Changing a Minibinder Against a Bacterial Cupin Domain

The target was a bacterial cupin type-2 domain-containing protein, from a family known for its β-barrel fold. Its binding site spanned strands and loops, and displayed several aromatic side chains beside a small turn. The binder was a helical miniprotein of 81 residues. All structures and binding effects described here came from model predictions, and experiments might show something different.

Target sequence: MVNDPRIKIERWGSGSNEPLSEAALVKLLERQGYRCTRYTYPAGTYFPEHSHDVDKVDAVLKGRFKISLYGESVILMAGDYIYIPAKTTHSAEVIGNESVVSIDAVK

Starting binder sequence: NRMEKIKEAKEYISILEKLIKADIPDEGILEEITDFFYEVAPKEQVEDLLNSLKEADYLSFNDRALHYIGFLNAVLYKLNQ

The predicted pose of the binder on its target:
């Protein structure tokens, strides 16, 4: 359960009949003005607290990806994507032994 | 040969630090370094590299350095298994 109203998580399929795929998710994010890069993060991947000077989205295609921000943690799974505004301090971690496939979208 | 692999790990660490500092494109090299480190890197060298990257403040302006740190943490995770 997410308590902070600044945390904005969307789930694929809430407004579309198209099945989840990398191409579909990239197309959605590119229409919103993001530039997308695909990454595969092995188990144990951990990004300590940091921020970016641009707005970004972390979107998950596979695995469990924990994002921590605003004093809370959320676990993203396939079809989940989170909007992280510029200069927002956050950390990220692969949960469990399955790799995460992620779309890293930046403006 | 473990000693030869340790030597190679030190060379890759040196190359990675130079690429990050110079902001030179490294497409493809990150995957090779990550895979190599999963096989051979001494835990202490990975920890030293992580500390060096943090002290150089690359994280404040360089998404490339952030990804290297994320992957190096994955290497440490594997080495601690």
């Amino acid at each position: 359960m997410v308590n902070d109203p600044r945390i904005k998580i969307e789930r694929w399929g809430s407004g579309s009949n198209e099945p989840l795929s990398e191409a579909a998710l990239v197309k959605l994010l590119e229409r919103q003005g993001y530039r997308c890069t695909r990454y595969t993060y092995p188990a144990g991947t951990y990004f300590p607290e940091h921020s970016h000077d641009v707005d970004k989205v972390d979107a998950v295609l596979k695995g469990r990806f924990k994002i921590s921000l605003y004093g809370e943690s959320v676990i993203l799974m396939a079809g989940d994507y989170i909007y992280i505004p510029a200069k927002t301090t956050h950390s990220a971690e692969v949960i469990g032994n399955e790799s995460v496939v992620s779309i890293d979208a930046v403006k | 040969n473990r000693m030869e692999k340790i030597k190679e790990a030190k060379e890759y660490i040196s190359i990675l630090e130079k690429l990050i500092k110079a902001d030179i494109p490294d497409e493809g090299i990150l995957e090779e370094i990550t895979d190599f480190f999963y096989e051979v890197a001494p835990k202490e060298q990975v920890e030293d590299l992580l500390n060096s990257l943090k002290e150089a403040d690359y994280l404040s302006f360089n998404d490339r350095a952030l990804h290297y740190i994320g992957f190096l943490n994955a290497v440490l995770y594997k080495l601690n298994q």

In the starting model, the binder met the target mainly through helix 4. This helix lay along the target's Tyr39 and Tyr41 and the loop running from Pro42 to His52, while the binder's Asp63 formed a hydrogen bond with the target's His52. Each trial changed the working design, meaning the best binder found up to that point, and was compared with it.

Trial 1. The change was A74K, in helix 4. The binder's Ala74 had rested against the target's Gly44 and Thr45, with a hydrogen bond between its backbone and that of Gly44. When modeled, the change appeared to impair binding. The variant could not be placed reliably on the target. Backbones that share a hydrogen bond lie close together, so there was probably too little room for a long, charged lysine. The starting sequence remained the working design.

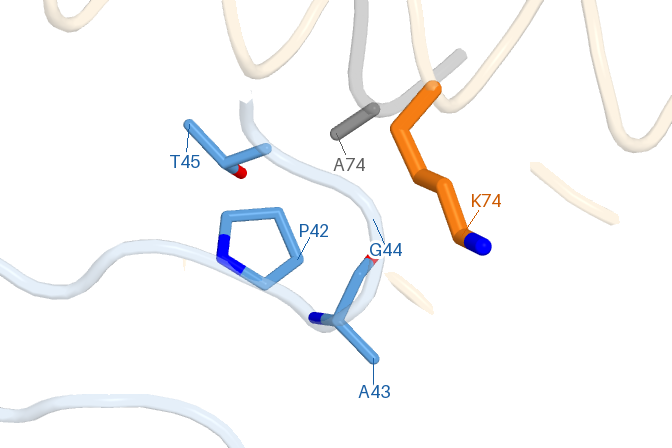
A74K near the target's Pro42, Ala43, Gly44 and Thr45, with the old side chain in gray, the new one in orange and target residues in blue. These views use one predicted model apiece and draw its polar contacts as dashes; a bond that most other predictions lack is treated as absent in the text.

Trial 2. Y38W+Y77M replaced two binder tyrosines. Tyr38, in helix 2, had lain against the target's Pro42, while Tyr77, in helix 4, had covered the target's Ala43 and Gly44 and hydrogen-bonded to Asn97. The pair was predicted to be a setback and was dropped. No dependable arrangement of the complex emerged. Tryptophan may have been too bulky, or methionine may have been a poor substitute for a flat ring with a hydroxyl, but the two effects could not be separated.

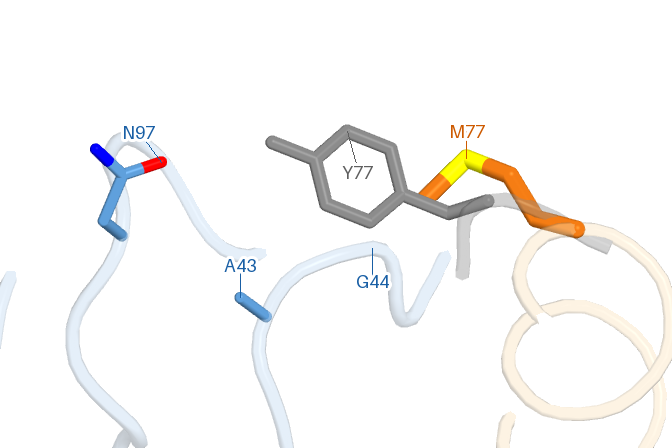
Y77M beside the target's Ala43, Gly44 and Asn97.

Trial 3. N73Y altered a helix 4 asparagine that had touched the target's Tyr46 and hydrogen-bonded to its backbone. The prediction came down to improved binding. The new tyrosine lay against both Tyr46 and Pro48 of the target. Aromatic rings pair well with proline and with one another, and this broader contact probably outweighed the loss of the asparagine's hydrogen bond. The gain came even though the binder's Ala74 lost its backbone bond to Gly44 and its Asp63 moved near the target's like-charged Asp104. N73Y entered the working design.

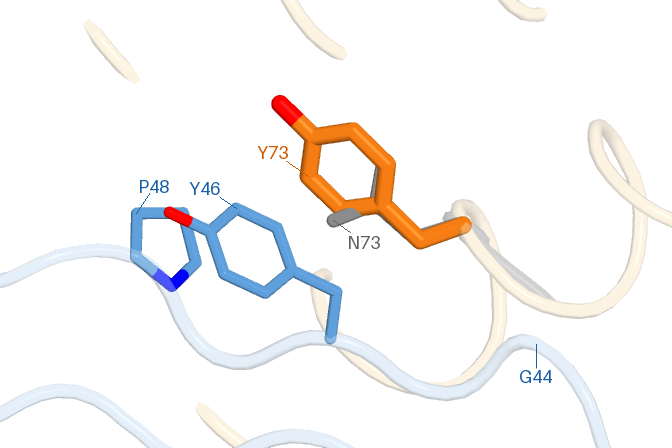
N73Y with the target's Gly44, Tyr46 and Pro48.

Trial 4. F61L changed a helix 4 phenylalanine that had only grazed the target's Asp53. Predicted binding moved in neither direction to any clear extent. The leucine made no lasting contact with the target, suggesting that the ring had contributed little to the interface. The working design kept Phe61.

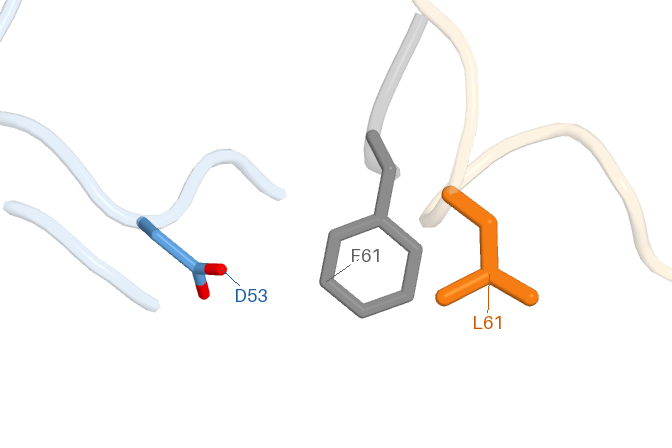
F61L near the target's Asp53.

Trial 5. S60D placed a negative charge in the loop before helix 4, where the binder's Ser60 had brushed the target's Ser51. The variant and the working design were predicted to bind about equally well. The aspartate found no consistent partner on the target and presumably stayed in solvent, where a charge costs little. It was not retained.

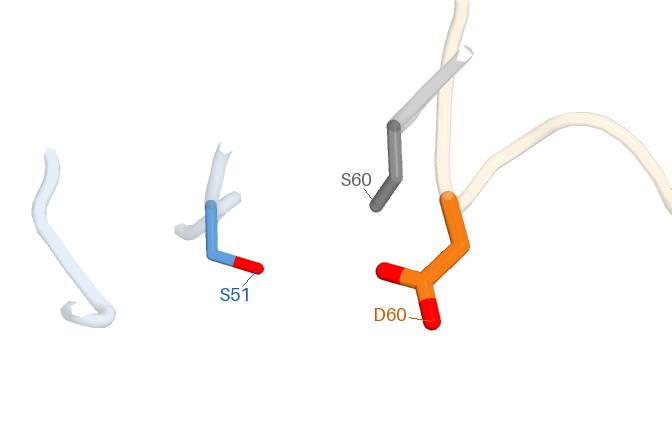
S60D near the target's Ser51.

Trial 6. G70Q+Y73F changed two positions in helix 4. The binder's Gly70 had made light contact with the target's Thr45, Tyr46 and Phe47, and its Tyr73 had rested on Tyr46 and Pro48. The model suggested that affinity fell far below its previous level. The variant had no well-defined position on the target. Glutamine may have crowded a spot where glycine let the helix approach the loop closely, although loss of the tyrosine hydroxyl could also have contributed. Both changes were discarded.

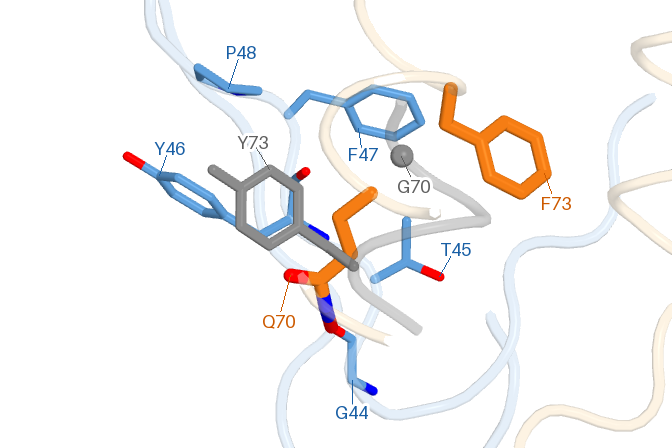
G70Q+Y73F along the target loop from Gly44 to Pro48.

Trial 7. S60A removed the hydroxyl from the binder's loop serine, which lay at the fringe of the target's Ser51. In the model, this appeared to leave binding essentially unaffected. The alanine did not engage the target, and a new contact between the binder's Tyr58 and the target's Pro48 brought no evident benefit. With aspartate and alanine both tolerated, position 60 seemed to matter little. Ser60 stayed.

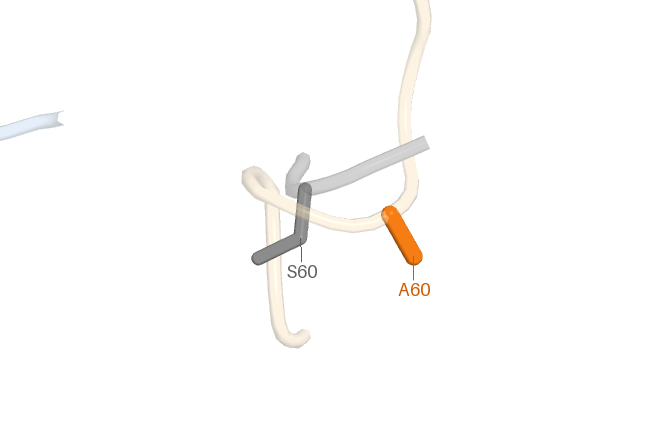
S60A, with the earlier binder superimposed on the variant's pose and no target residue close enough to be drawn.

Trial 8. Y38F removed the hydroxyl from the binder's Tyr38 in helix 2, which by then only skimmed the target's Pro42. The calculations made this a likely improvement. The phenylalanine settled more fully against Pro42. A plain ring may have suited that nonpolar surface better than one carrying a hydroxyl, without adding the bulk of the tryptophan in trial 2. Y38F joined N73Y in the working design.

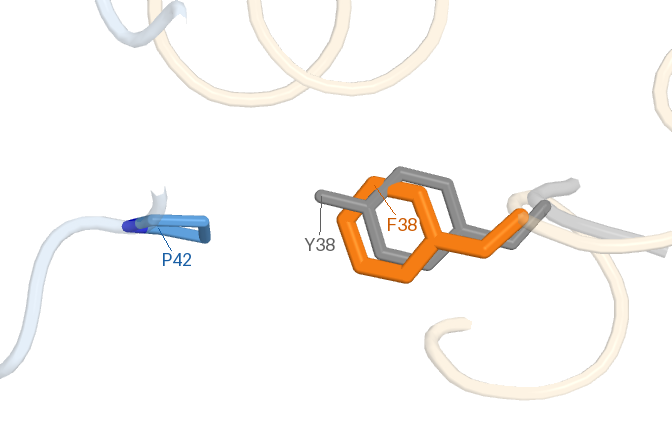
Y38F beside the target's Pro42.

Trial 9. N1S changed the binder's first residue, which had no regular contact with the target. The overall prediction was poorer binding. The serine also stayed clear of the target, so the contacts offered no explanation. Asn1 was kept.

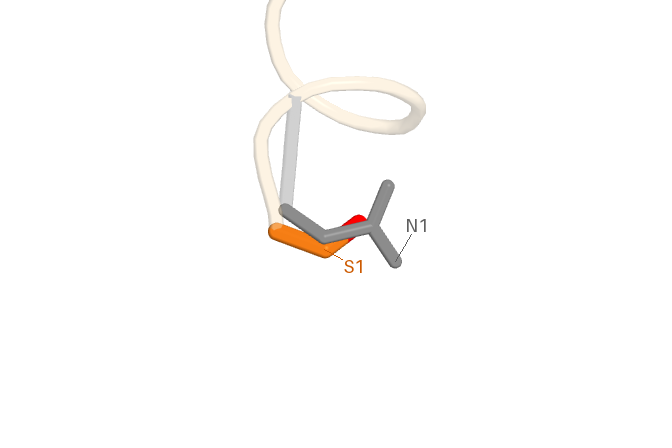
N1S, with no target residue close enough to be drawn.

Trial 10. E17K reversed a charge in helix 1, where the binder's Glu17 lay away from the interface. The direction of predicted binding was downward. The lysine did not reach the target either. An effect on the binder's own charge balance was possible, but the contacts did not reveal a cause, and the change was rejected.

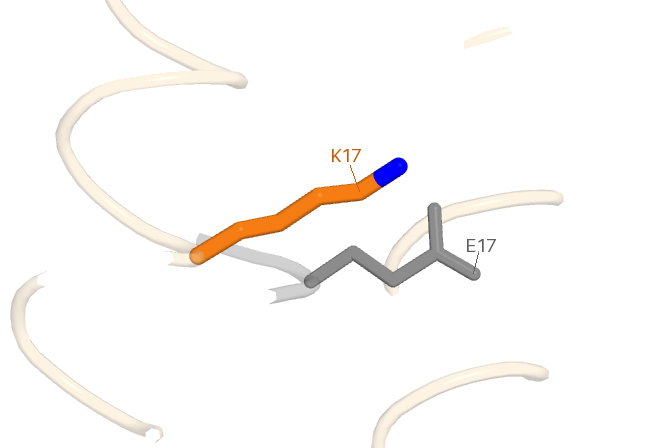
E17K, with no target residue near enough to appear.

Trial 11. P25S replaced a proline in a binder loop that made no sustained contact with the target. The variant was predicted to bind far more weakly than the working design. The serine likewise lay outside the interface, leaving the result unexplained by contacts. Proline restricts backbone motion, so it may have helped hold the binder in shape. Pro25 was retained.

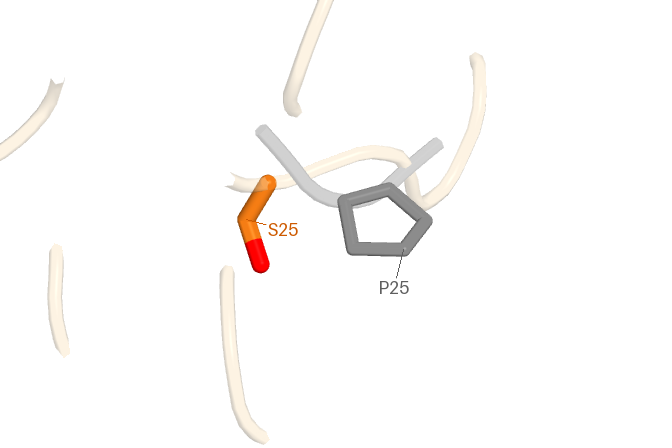
P25S, with the earlier binder overlaid on the variant's pose and no target residue within drawing range.

Trial 12. A74F put an aromatic ring in helix 4, where the binder's Ala74 sat against the target's Pro42, Gly44 and Thr45. The model suggested that affinity ended up much lower than before. It could not settle on a trustworthy complex. Lysine and phenylalanine differ greatly in chemistry, yet both had fared badly here, which pointed to size as the shared problem. The working design was unchanged.

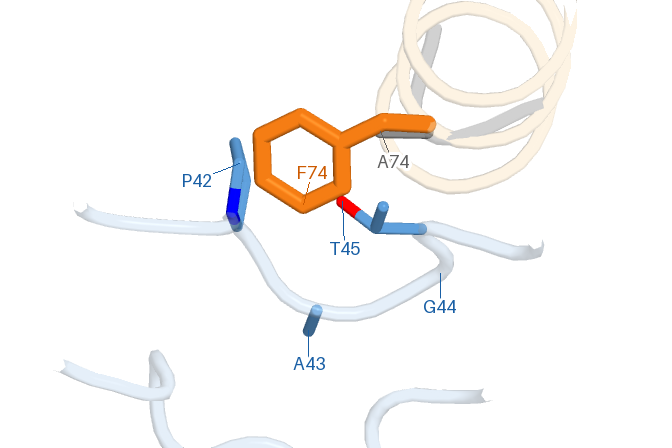
A74F, with the variant laid onto the earlier design's pose, beside the target's Pro42, Ala43, Gly44 and Thr45.

Trial 13. L59M+H67N combined a loop change with one in helix 4. The binder's Leu59 had leaned on the target's His50, and its His67 had contacted Tyr39 and Phe47 while hydrogen-bonding to Tyr41. As modeled, the pair appeared to impair binding severely. The methionine only brushed the target's Glu49, His50 and Ser51. The asparagine touched and hydrogen-bonded to Tyr39, but no longer engaged Tyr41 or Phe47. A small amide may have filled this aromatic patch less well than a histidine ring, though the looser contact at position 59 could have shared the blame. Neither change was kept.

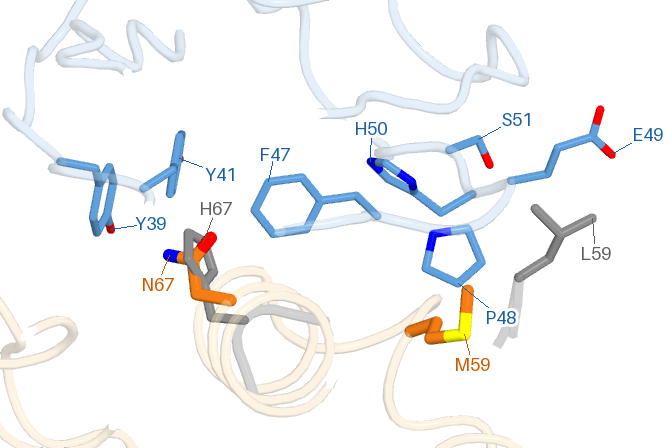
L59M+H67N among target residues including Tyr39, Tyr41, Phe47 and His50.

Trial 14. Y77F removed the hydroxyl from the binder's Tyr77, which lay over the target's Ala43 and Gly44 and hydrogen-bonded to Asn97. This was a likely setback according to the model. The phenylalanine preserved the contacts with Ala43 and Gly44, but the bond to Asn97 disappeared, and that loss was the probable cause. The same substitution had been favorable at position 38, which illustrated how the value of a hydroxyl can depend on having a partner. Tyr77 stayed.

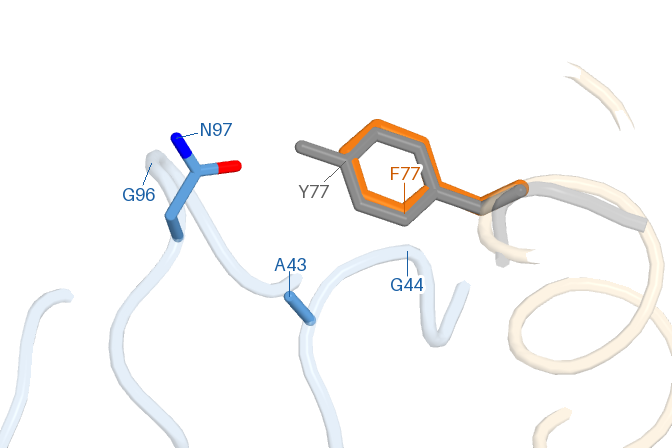
Y77F with the target's Ala43, Gly44, Gly96 and Asn97.

Trial 15. L66R+A74G changed two residues of helix 4. The binder's Leu66 had rested on the target's His50, and its Ala74 on Pro42, Gly44 and Thr45. The net prediction was greatly improved binding. The arginine still lay against His50, while the glycine made only light contact with Ala43, Gly44 and Thr45. The binder also shifted on the target. In helix 3, its Gln45 reached the target's Pro42, and its Ser52 touched Tyr39 and hydrogen-bonded to the backbone of Arg38. Meanwhile, the binder's Phe38 left Pro42 and its His67 lost the hydrogen bond to Tyr41. Removing the methyl group at position 74 may have allowed this new seating, consistent with the trouble caused by larger residues there. Arginine can also stack against histidine, however, and neither change was tried alone. Both entered the working design.

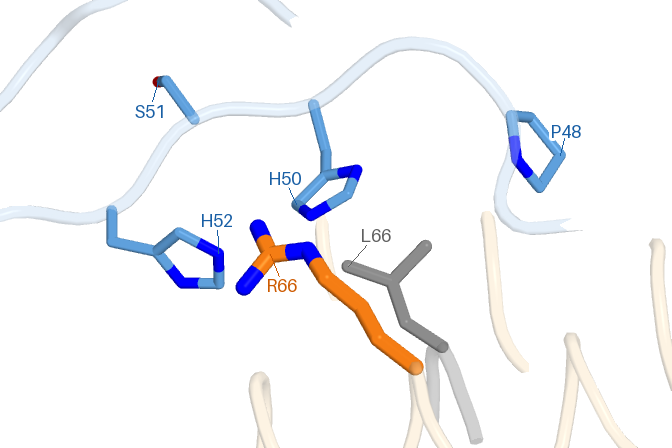
L66R beside the target's Pro48, His50, Ser51 and His52.

Trial 16. G70P introduced proline into helix 4, where the binder's Gly70 lightly touched the target's Thr45, Tyr46 and Phe47. Predicted binding went sharply downward. The proline pressed against Tyr46 and Phe47, and the binder's Phe71 gained contact with Pro42, but its Leu53 lost the target's Tyr39 and its His67 lost Tyr41. Proline lacks the backbone NH that a helix needs and takes more room than glycine, so it may have distorted the helix or displaced it. Crowding would also fit the glutamine variant in trial 6. Gly70 was retained.

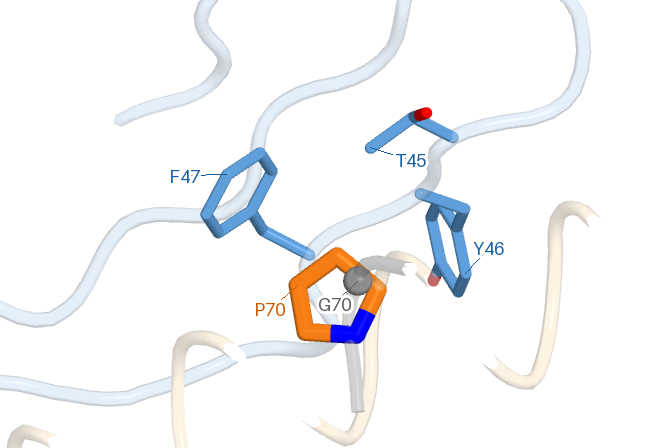
G70P facing the target's Thr45, Tyr46 and Phe47.

Trial 17. F71Y added a hydroxyl to the binder's Phe71 in helix 4, which had marginal contact with the target's Pro42 and Thr45. Set against the working design, the variant was expected to bind about the same. The tyrosine sat more firmly on Pro42, and the binder's His67 regained its hydrogen bond to Tyr41. Either ring seemed acceptable here, and the added contacts gave no clear advantage. The change was not adopted.

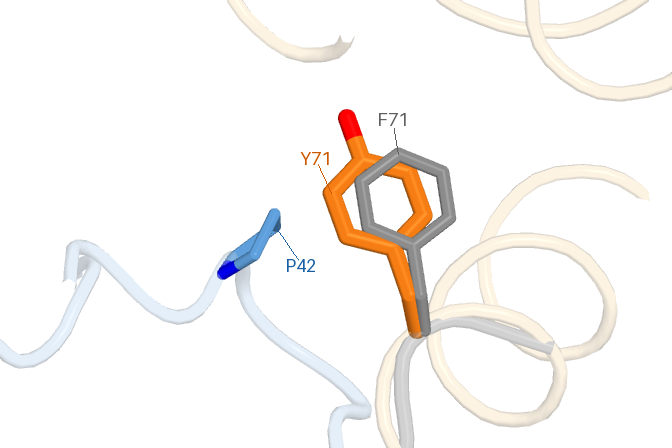
F71Y beside the target's Pro42.

Trial 18. L53A+A56V shrank one binder side chain and enlarged another. Leu53, in helix 3, had lain against the target's Tyr39, and Ala56, in the following loop, against Thr37. The model suggested that the pair left affinity far lower than before. The valine still met Thr37, but the alanine no longer reached Tyr39, and the binder's Glu55 lost its contact with Thr37. There were gains as well: the binder's Tyr58 hydrogen-bonded to the backbone of the target's Cys36, and its His67 engaged Tyr41 through a hydrogen bond and touched Phe47. These apparently did not compensate. Loss of the leucine's nonpolar contact was a plausible cause, though crowding by valine could not be excluded. Both changes were dropped.

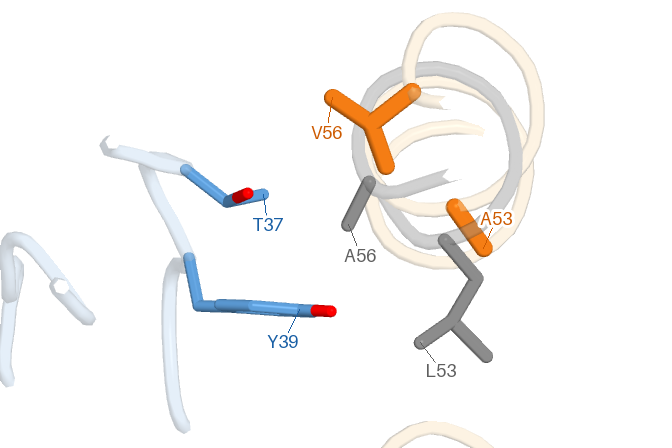
L53A+A56V opposite the target's Thr37 and Tyr39.

Trial 19. Y77R exchanged the binder's Tyr77 for a flexible, positively charged residue. The tyrosine had continued to cover the target's Ala43 and Gly44 and to hydrogen-bond with Asn97. The modeled change appeared to impair binding greatly. The binder adopted a different pose, in which the arginine lay against the target's Tyr46 and formed a salt bridge with Glu93. That ion pair apparently could not replace the earlier fit. Of the residues tried at position 77, only tyrosine had combined ring contact with the bond to Asn97, and it was kept.

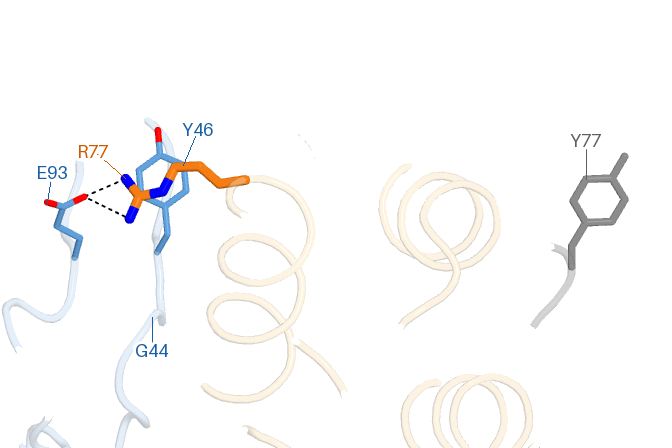
Y77R, with the earlier binder superimposed on the variant's pose, near the target's Gly44, Tyr46 and Glu93.

The best design overall was the one from trial 15, carrying Y38F+L66R+N73Y+A74G. It was predicted to bind far better than the starting design, and its interface was modeled with confidence.

Final binder sequence: NRMEKIKEAKEYISILEKLIKADIPDEGILEEITDFFFEVAPKEQVEDLLNSLKEADYLSFNDRARHYIGFLYGVLYKLNQ

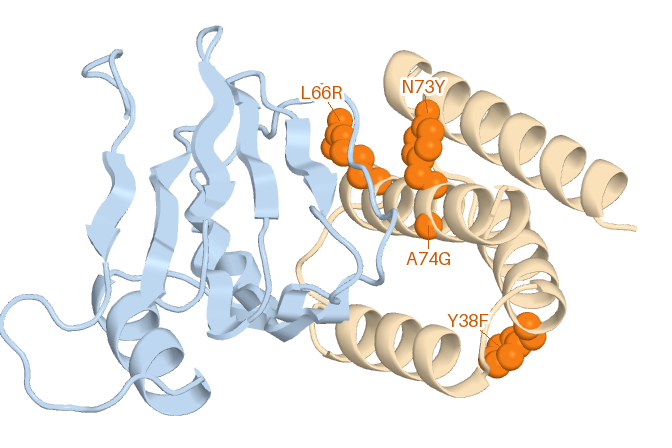
The whole final complex, with the target in pale blue, the binder in pale orange and the side chains that differ from the start as orange spheres.

For this target, the predictions favored a helix lying close along the loop from Pro42 to His52, with small residues where the two approached and rings nearby. On the binder, that meant glycine at positions 70 and 74, tyrosine at 73 against the target's Tyr46 and Pro48, and tyrosine at 77, covering Ala43 and Gly44 with its hydroxyl available to Asn97. The binder's His67 met the target's Tyr39 and Tyr41, Ile69 met Pro48, Asp63 hydrogen-bonded to His52, and Arg66 lay against His50. Arg66 and Gly74 were supported only as a pair.

In the best model, helix 3 and the following loop extended the interface onto the target's strands. The binder's Gln45 met the target's Pro42, the small polar Ser52 bonded to the backbone of Arg38, and the nonpolar Leu53 rested on Tyr39. Its Glu55, Ala56 and Tyr58 gathered around the target's Thr37, with Tyr58 also reaching Arg35 and Val106. Phenylalanine was favored at binder position 38, although its direct contact did not survive the shift in pose, while positions 60, 61 and 71 tolerated the substitutions tried.

The predictions argued against large side chains at binder position 74, proline and possibly any added bulk at 70, and replacement of Tyr77. They also cautioned against shortening Leu53 or replacing His67, though each was changed only as part of a pair. Away from the interface, they favored leaving the binder's Asn1, Glu17 and especially Pro25 as they were.